User: An arginine on a target helix meets a tyrosine, an aspartate and a valine from my starting antibody Fv. The target is a DUF7344 domain-containing protein from Natrialba.

Target sequence: MDNWEGMFLDSVYDMLSETRCRYVLYHLNEVEETTVKELARVVTRREQDKPDEDNVTISLIHDHLPRLAGVGVIDYERANGTVETTDRFDPARETIERSKRTELEGGSSSTELTENR

Starting Fv: VH: DVQLQESGPSLVKPSQTLSLTCSVTGDSVLKGGWSWIRKFPGNRLEYMGYVDYFGDTVYNPSLKSRISITRDTSKNQYYLDLNSVTTEDTATYYCANLNLRYWGQGTLVTVSA VL: DIVLTQSPATLSVTPGNSVSLSCRASQSVDITLHWYQQKSHESPRLLIKFASKLASGIPSRFSGSGSGTDFTLSINSVETEDFGMYFCQQSDEEPRTFGGGTKLEIK

The predicted pose of the binder on its target:
């Protein structure tokens, strides 16, 4: 059995265990390239606690983005604040999408999934 | 490849609601974020707003009381409703994905008595 | 709102020459500025992402530079298919805004 595949999968689940990492990964699954500032807006808008966007930015810069980059799923350029997916993001997409579907169904997902004009 | 196409009326009377549809192919409307942009006579572009993956909307404040962006997953479409239009809302309307990589062809809507 | 001011409004050029188009922001947008081309009867086409990143499928004669408030789109050796409108757009702050455009036309 290829041990690196199991360790990678463990890392993906570790990332998904944290709410801010999930919202970052969900957004990147959509856009593939973004900025710390846009991620902070997305996270701030989504989190129920209504966090201060400046505090979210600090946590993304110093905690969440370095850890996601350490797993290899993103390239994070701190100097210009850009974030983009890597080739290693692709194997994680199915798991990220499954997590997204579960979160929608577990929260207000029935309302969002049945939203019509 | 994602493809987007606008549809709806080309003529709307003042005070009515302008309603447009964007049909999405090549991706699920639930998986992405989706935008509306318009181009006025004279080539001025305005980002009207978007709906994200979670169904949350972000609207241009200049339109906030008049604009609504919604989705229909069964038809794989998303919509623009703009209330109480005036002749100043005459423009070509585009649907696009969140990062503006994929655009519809655009549809001209004229607001005239 | 962040105002993006493009200059010149119209730029006449002979094919084969190089040009530069300016976009100035009313406040810093860091590098979160994008460039689009729109030809007559077509939808906008993404050219440059994040000030300097060439979008997929765009010829290398297009390039972008700048950060903060001053940005430039450069076209090296303009070709006949390059004539049309060029817009900058910022996504640093909501609402997202576009510049007024530069018309590139044959001299």
């Amino acid at each position: 059995m290829d041990n690196w595949e199991g360790m990678f999968l463990d890392s993906v689940y570790d990332m998904l265990s944290e709410t801010r990492c999930r919202y970052v990964l969900y957004h990147l699954n959509e856009v593939e390239e973004t900025t710390v500032k846009e991620l902070a807006r997305v996270v701030t808008r989504r989190e129920q606690d209504k966090p201060d966007e400046d505090n979210v930015t600090i946590s993304l810069i110093h905690d969440h983005l370095p850890r996601l980059a350490g797993v290899g799923v993103i390239d994070y350029e701190r100097a210009n604040g850009t974030v983009e997916t890597t080739d290693r993001f692709d194997p994680a997409r199915e798991t990220i999408e499954r997590s997204k579907r579960t979160e929608l169904e577990g929260g207000s997902s029935s309302t969002e999934l049945t939203e019509n004009r | 490849d994602v493809q987007l196409q606008e549809s709806g009326p080309s003529l709307v009377k003042p005070s009515q609601t302008l309603s447009l549809t964007c049909s999405v192919t090549g991706d699920s409307v639930l998986k992405g974020g989706w935008s509306w942009i318009r181009k006025f006579p004279g080539n001025r572009l305005e980002y009207m707003g978007y709906v994200d993956y979670f169904g949350d909307t972000v609207y241009n404040p200049s339109l906030k009381s008049r604009i609504s962006i919604t989705r229909d997953t069964s038809k794989n479409q998303y919509y623009l409703d703009l209330n109480s239009v005036t002749t100043e809302d005459t423009a070509t309307y585009y649907c696009a994905n969140l990062n503006l990589r994929y655009w519809g062809q655009g549809t001209l809507v004229t607001v005239s008595a | 709102d962040i105002v993006l001011t493009q200059s010149p409004a119209t730029l006449s050029v002979t094919p084969g020459n190089s040009v530069s188009l300016s976009c100035r922001a009313s406040q810093s947008v860091d590098i979160t500025l994008h460039w689009y081309q729109q030809k007559s009867h077509e939808s906008p086409r993404l050219l440059i992402k994040f000030a300097s990143k060439l979008a997929s499928g765009i010829p290398s004669r297009f390039s972008g530079s700048g950060s903060g408030t001053d940005f430039t789109l450069s076209i090296n050796s303009v070709e006949t298919e390059d004539f049309g409108m060029y817009f900058c757009q910022q996504s640093d702050e909501e609402p997202r805004t576009f510049g007024g455009g530069t018309k590139l036309e044959i001299k």

Model: That is R45, met by VH Y50, D52 and V58. Numbering is sequential along each chain, and residues without VH or VL are the target's. All structures and binding effects here are computed predictions, not measurements.

User: Take the best design so far as the baseline. Would swapping it for VL D92T improve predicted binding?

Model: No, a setback. VL D92, in CDR-L3, forms a salt bridge with K37. Threonine keeps the packing there and the backbone hydrogen bond to R41, so the missing charge is the likely cost.

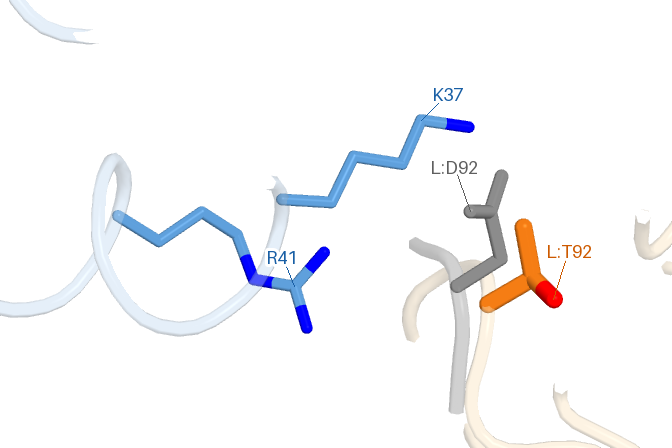
VL D92T beside K37 and R41, with the old side chain gray, the new one orange and target residues blue. These views use one predicted model apiece and draw its polar contacts as dashes; a bond that most other predictions lack is treated as absent in the text.

User: Is VL D30S predicted to bind less well than the baseline?

Model: No, better binding is predicted, and it becomes the baseline. The CDR-L1 aspartate has no steady contact, serine only grazes N80, and VH D56 gains packing on R45. Shedding negative charge near an acidic target may help, but the contacts leave the reason unclear.

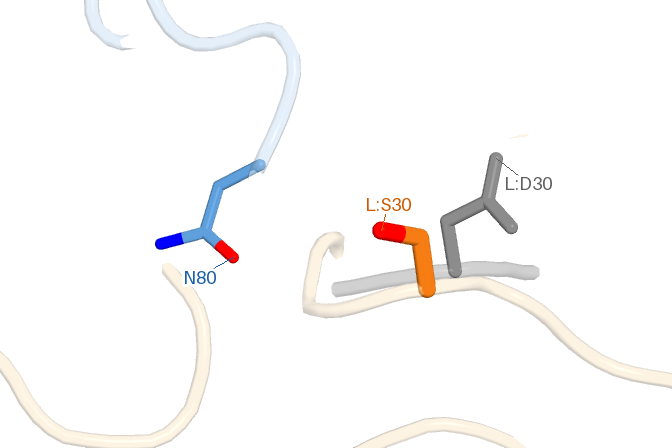
VL D30S near N80.

User: Suppose someone swaps in VL F50L. Is that an upgrade?

Model: No, a predicted downgrade. The CDR-L2 phenylalanine lies across strand residues E33, T34 and T35. Leucine just reaches E33, and VL I31 loses its packing on N80. The strand seems to suit a broad, flat ring.

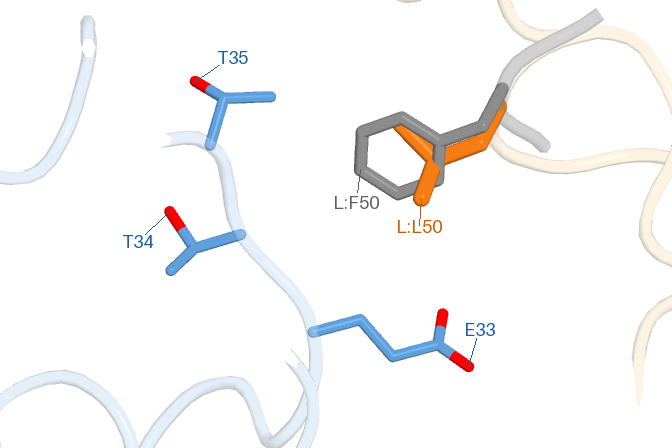
VL F50L with E33, T34 and T35.

User: Tell me whether VL K53M affects binding.

Model: It seems to: predicted binding weakens. The CDR-L2 lysine pairs with E84. Methionine packs against E33 and E84 but offers neither a countercharge, which probably explains the loss.

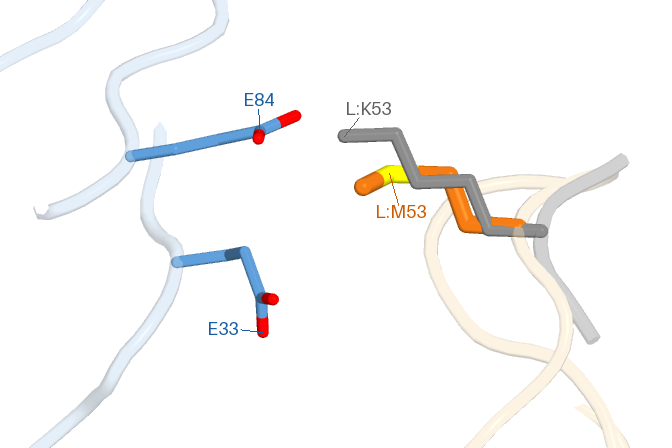
VL K53M with E33 and E84.

User: Compare VH G55K + VL K49T with the baseline: which is predicted to bind more tightly?

Model: Neither; they look equivalent in the predictions. The new CDR-H2 lysine packs on E112, which glycine only brushes, while the framework threonine gives up a salt bridge to E33. Gains and losses may cancel, and the baseline stays.

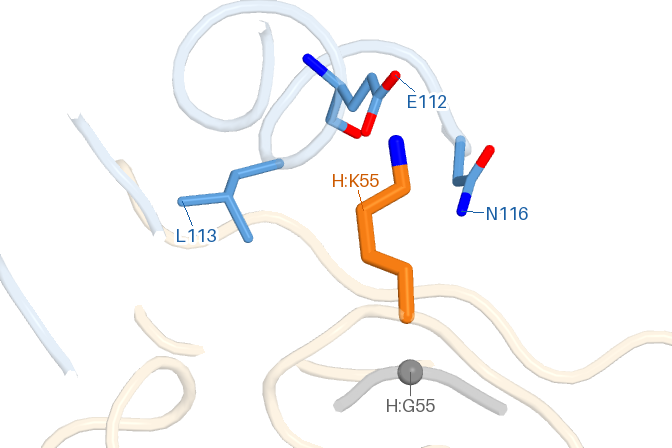
VH G55K with E112, L113 and N116.

User: Would moving to VH V58I + VL A55E improve binding?

Model: No, it's predicted to be a lateral change. Isoleucine in CDR-H2 rests on R45 as valine does, and CDR-L2 position 55 has no lasting contact as either alanine or glutamate.

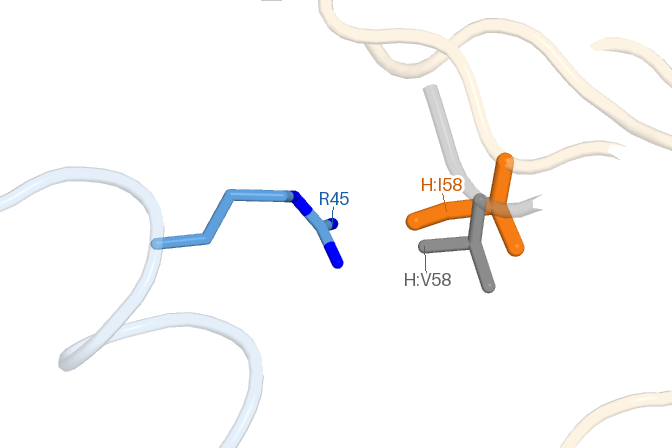
VH V58I against R45.

User: Is VH D56H expected to bind less well?

Model: No, comparable binding is expected. In this baseline the CDR-H2 aspartate packs on R45, and histidine packs on both R45 and R46. Negative charge seems dispensable here, even beside arginines.

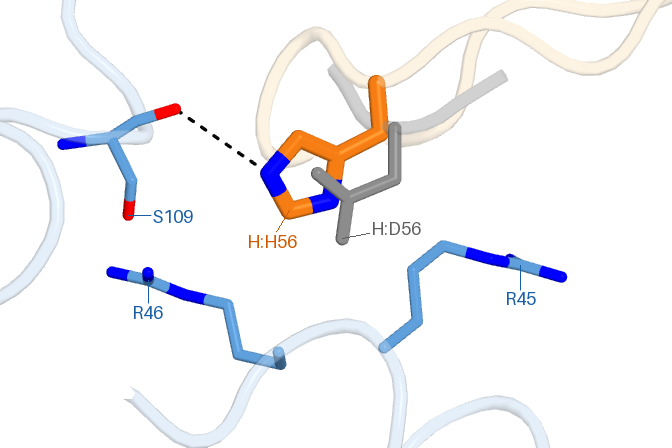
VH D56H with R45, R46 and S109.

User: Would swapping in VL F50N be an upgrade?

Model: No, a large predicted downgrade. Asparagine hydrogen-bonds to E33 but forfeits the ring's packing along the strand, and VL I31 again loses N80. As with leucine, reduced coverage is the likely problem, and one polar contact doesn't make up for it.

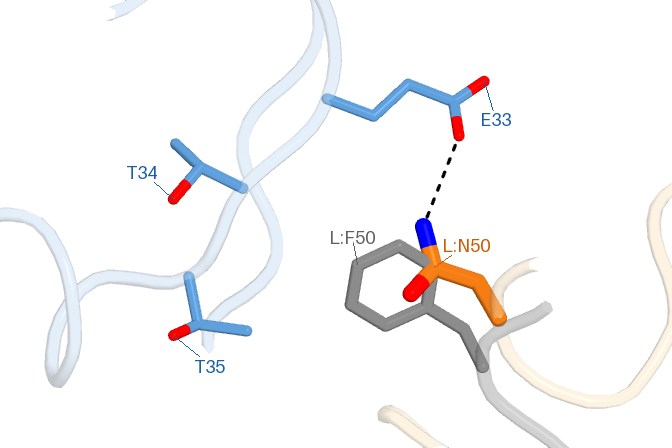
VL F50N with E33, T34 and T35.

User: Does VL K53R affect binding?

Model: It doesn't appear to in the predictions, so lysine stays. Arginine keeps the E84 salt bridge, adds one to E33 and hydrogen-bonds to T82. Set beside the methionine mutant, this suggests that positive charge matters more than extra contacts.

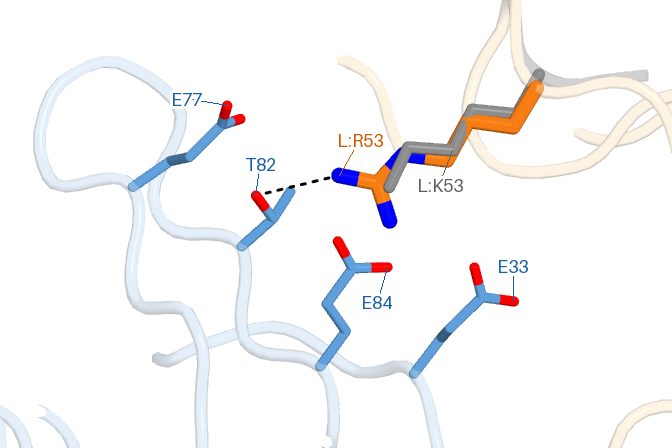
VL K53R with E33, E77, T82 and E84.

User: Which is expected to bind more tightly, VH K31R + VL S91T or the baseline?

Model: The mutant is predicted to, and both edits carry forward. The CDR-H1 lysine only skims E30, E97 and K100, whereas arginine forms a salt bridge with E97 and a backbone hydrogen bond with K100. In CDR-L3, threonine keeps serine's backbone hydrogen bond to R41. VH F54 also gains packing on E103, and VL R96 no longer crowds the like-charged R41. Any of these could help, and neither edit is tested alone.

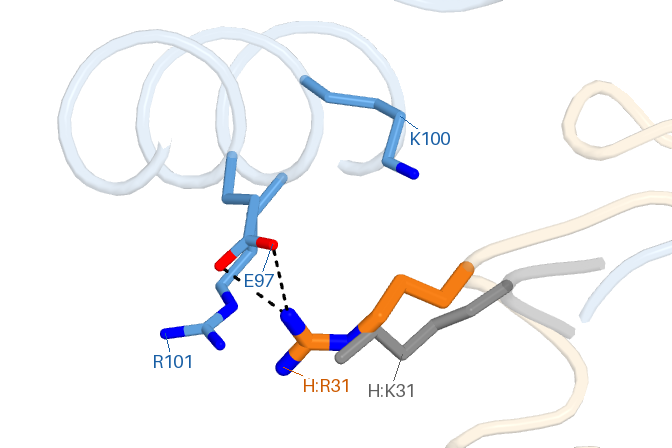
VH K31R with E97, K100 and R101.

User: Would replacing the baseline with VH N99W improve binding?

Model: No, a major predicted setback. The CDR-H3 asparagine lightly touches V31, while tryptophan packs on H27, V31 and E38. However, VH R31 loses its hydrogen bond to K100, VH F54 leaves E103, and VL R96 nears R41 again. The bulky ring may disturb the surrounding fit.

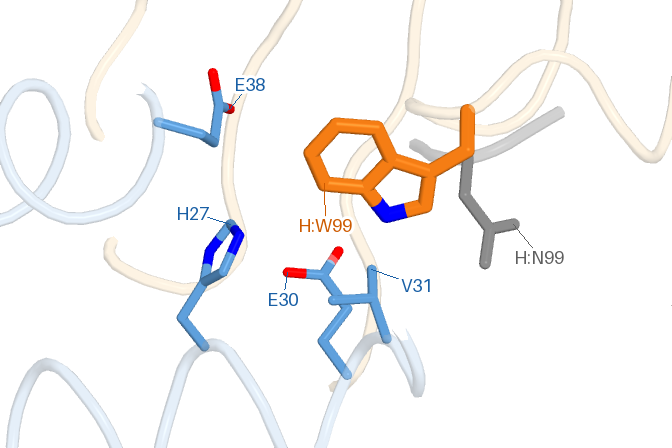
VH N99W among H27, E30, V31 and E38.

User: Is weaker binding predicted for VH G32I + VL T32L?

Model: Yes, much weaker binding is predicted. Glycine in CDR-H1 and threonine in CDR-L1 only graze E30 and T35, respectively. Isoleucine packs on E30 and leucine on T35 and K37, but VL I31 loses T82, and VL R96 trades its E38 salt bridge for a position near R41. Crowding is plausible, though either edit could be responsible.

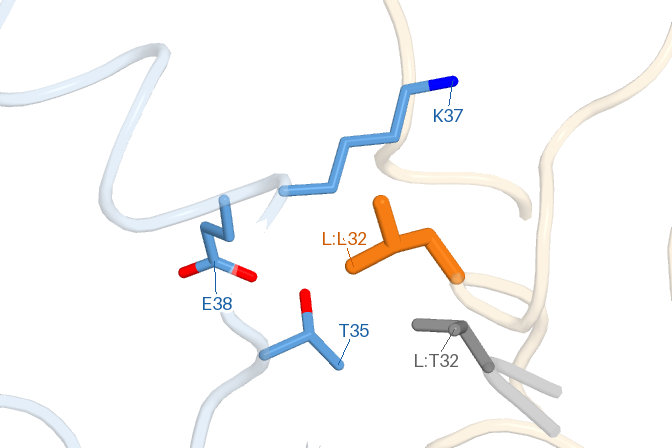
VL T32L with T35, K37 and E38.

User: Suppose VH G33A + VL E93G goes in. An upgrade?

Model: No, more of a wash in the predictions. Alanine in CDR-H1 loses glycine's backbone hydrogen bond to E30, and glycine in CDR-L3 loses glutamate's salt bridge to K37. Neither contact seems essential, perhaps in the second case because VL D92 still pairs with K37.

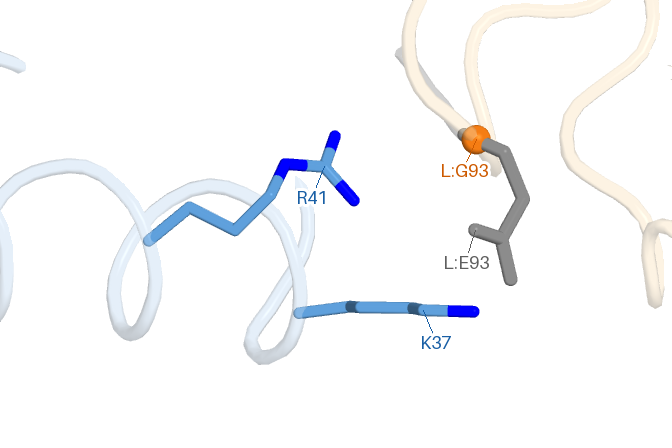
VL E93G near K37 and R41.

User: Tell me whether VH D52S + VL D92G changes binding.

Model: It seems to: predicted binding weakens sharply. VH D52, in CDR-H2, bridges R45 and R46, while serine holds no steady contact. The VL glycine keeps the backbone hydrogen bond to R41 but loses the packing and salt bridge with K37. Stripping acids from both basic patches probably explains the drop, though their shares can't be separated.

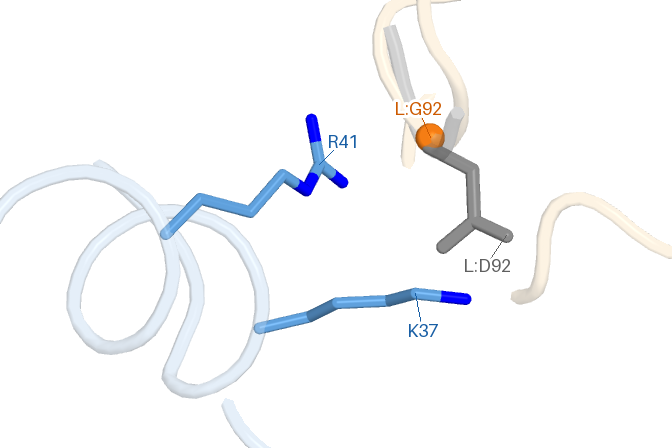
VL D92G with K37 and R41.

User: Compare VH G33A alone with the baseline: which is modelled to bind more tightly?

Model: Neither; they are predicted to be equivalent. The backbone hydrogen bond to E30 again fades to a light touch, and VH F54 leaves E103. The extra methyl group appears tolerated, but glycine stays.

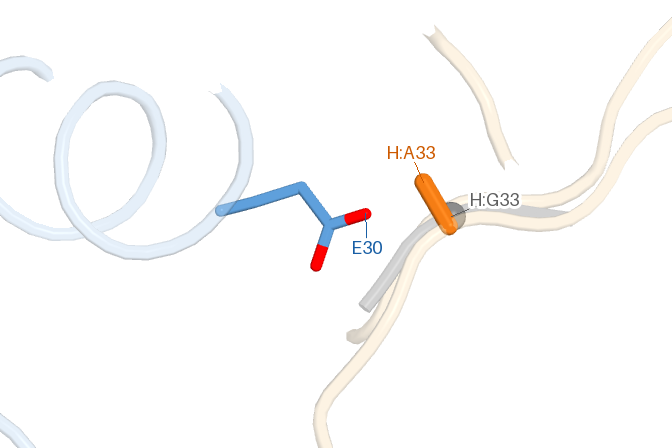
VH G33A beside E30.

User: Would switching to VH D52K improve binding?

Model: No, a severe predicted setback. The salt bridges to R45 and R46 vanish, and the Fv docks differently, with lysine merely brushing E30. Repulsion from the arginines likely disfavors the original arrangement, which fits a need for an acid here.

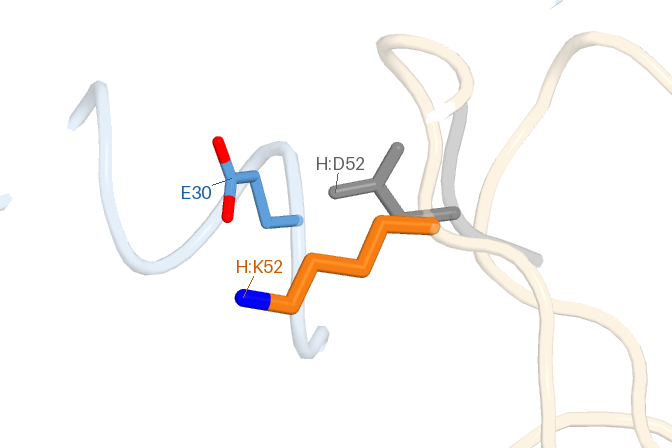
VH D52K near E30, with the old binder laid onto the new pose.

User: Is VH Y53V expected to bind less well than the baseline?

Model: No, better binding is expected, and the edit is kept. The CDR-H2 tyrosine packs on Y26 and K100. Valine packs on Y26 and E30 and makes a backbone hydrogen bond to K100, while VH L30 gains a backbone hydrogen bond to K100 and packing on E105. A compact side chain may let these loops settle closer, outweighing VH D27's approach to the like-charged E30 and VH F54's loss of E103.

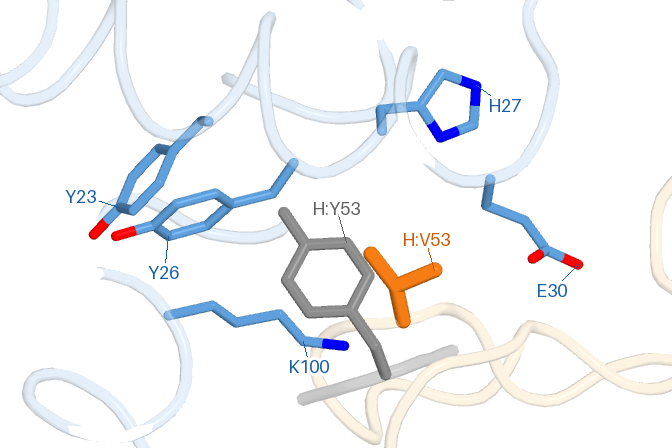
VH Y53V with Y23, Y26, H27, E30 and K100.

User: Which design comes out best overall?

Model: The one carrying VH K31R + VH Y53V + VL D30S + VL S91T. It is predicted to bind far better than the start, with a confidently modelled interface.

Its sequence: VH: DVQLQESGPSLVKPSQTLSLTCSVTGDSVLRGGWSWIRKFPGNRLEYMGYVDVFGDTVYNPSLKSRISITRDTSKNQYYLDLNSVTTEDTATYYCANLNLRYWGQGTLVTVSA VL: DIVLTQSPATLSVTPGNSVSLSCRASQSVSITLHWYQQKSHESPRLLIKFASKLASGIPSRFSGSGSGTDFTLSINSVETEDFGMYFCQQTDEEPRTFGGGTKLEIK

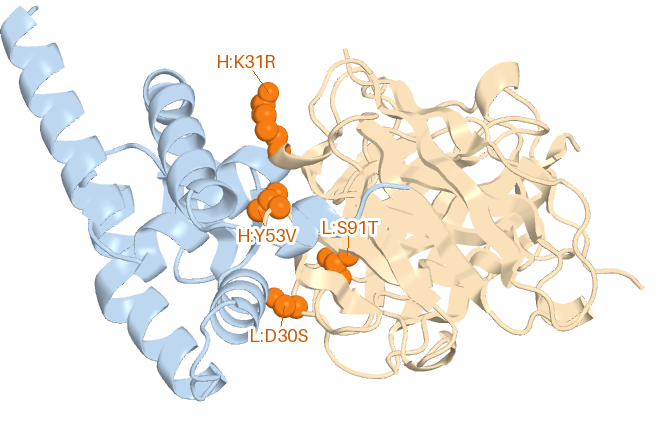
The final complex, with the target pale blue, the binder pale orange and side chains that differ from the start as orange spheres.

User: What does this target want from a binder?

Model: The predictions favor matched charges at particular spots: an acid at VH 52 facing R45 and R46, an acid at VL 92 facing K37, and lysine or arginine at VL 53 facing E84. They also favor an aromatic ring at VL 50 over E33 to T35, compact valine at VH 53 beside Y26, and serine over aspartate at VL 30. VH R31, which reaches E97, is supported only together with VL T91. VH F54, lying on Y23, Y26, V42, R46 and L104, looks central but is never varied.

They disfavor neutralizing those key charges, placing lysine at VH 52, shrinking VL F50, and adding bulk at VH 99 or at VH 32 and VL 32 together. Extra contacts appear to help only when the surrounding fit survives.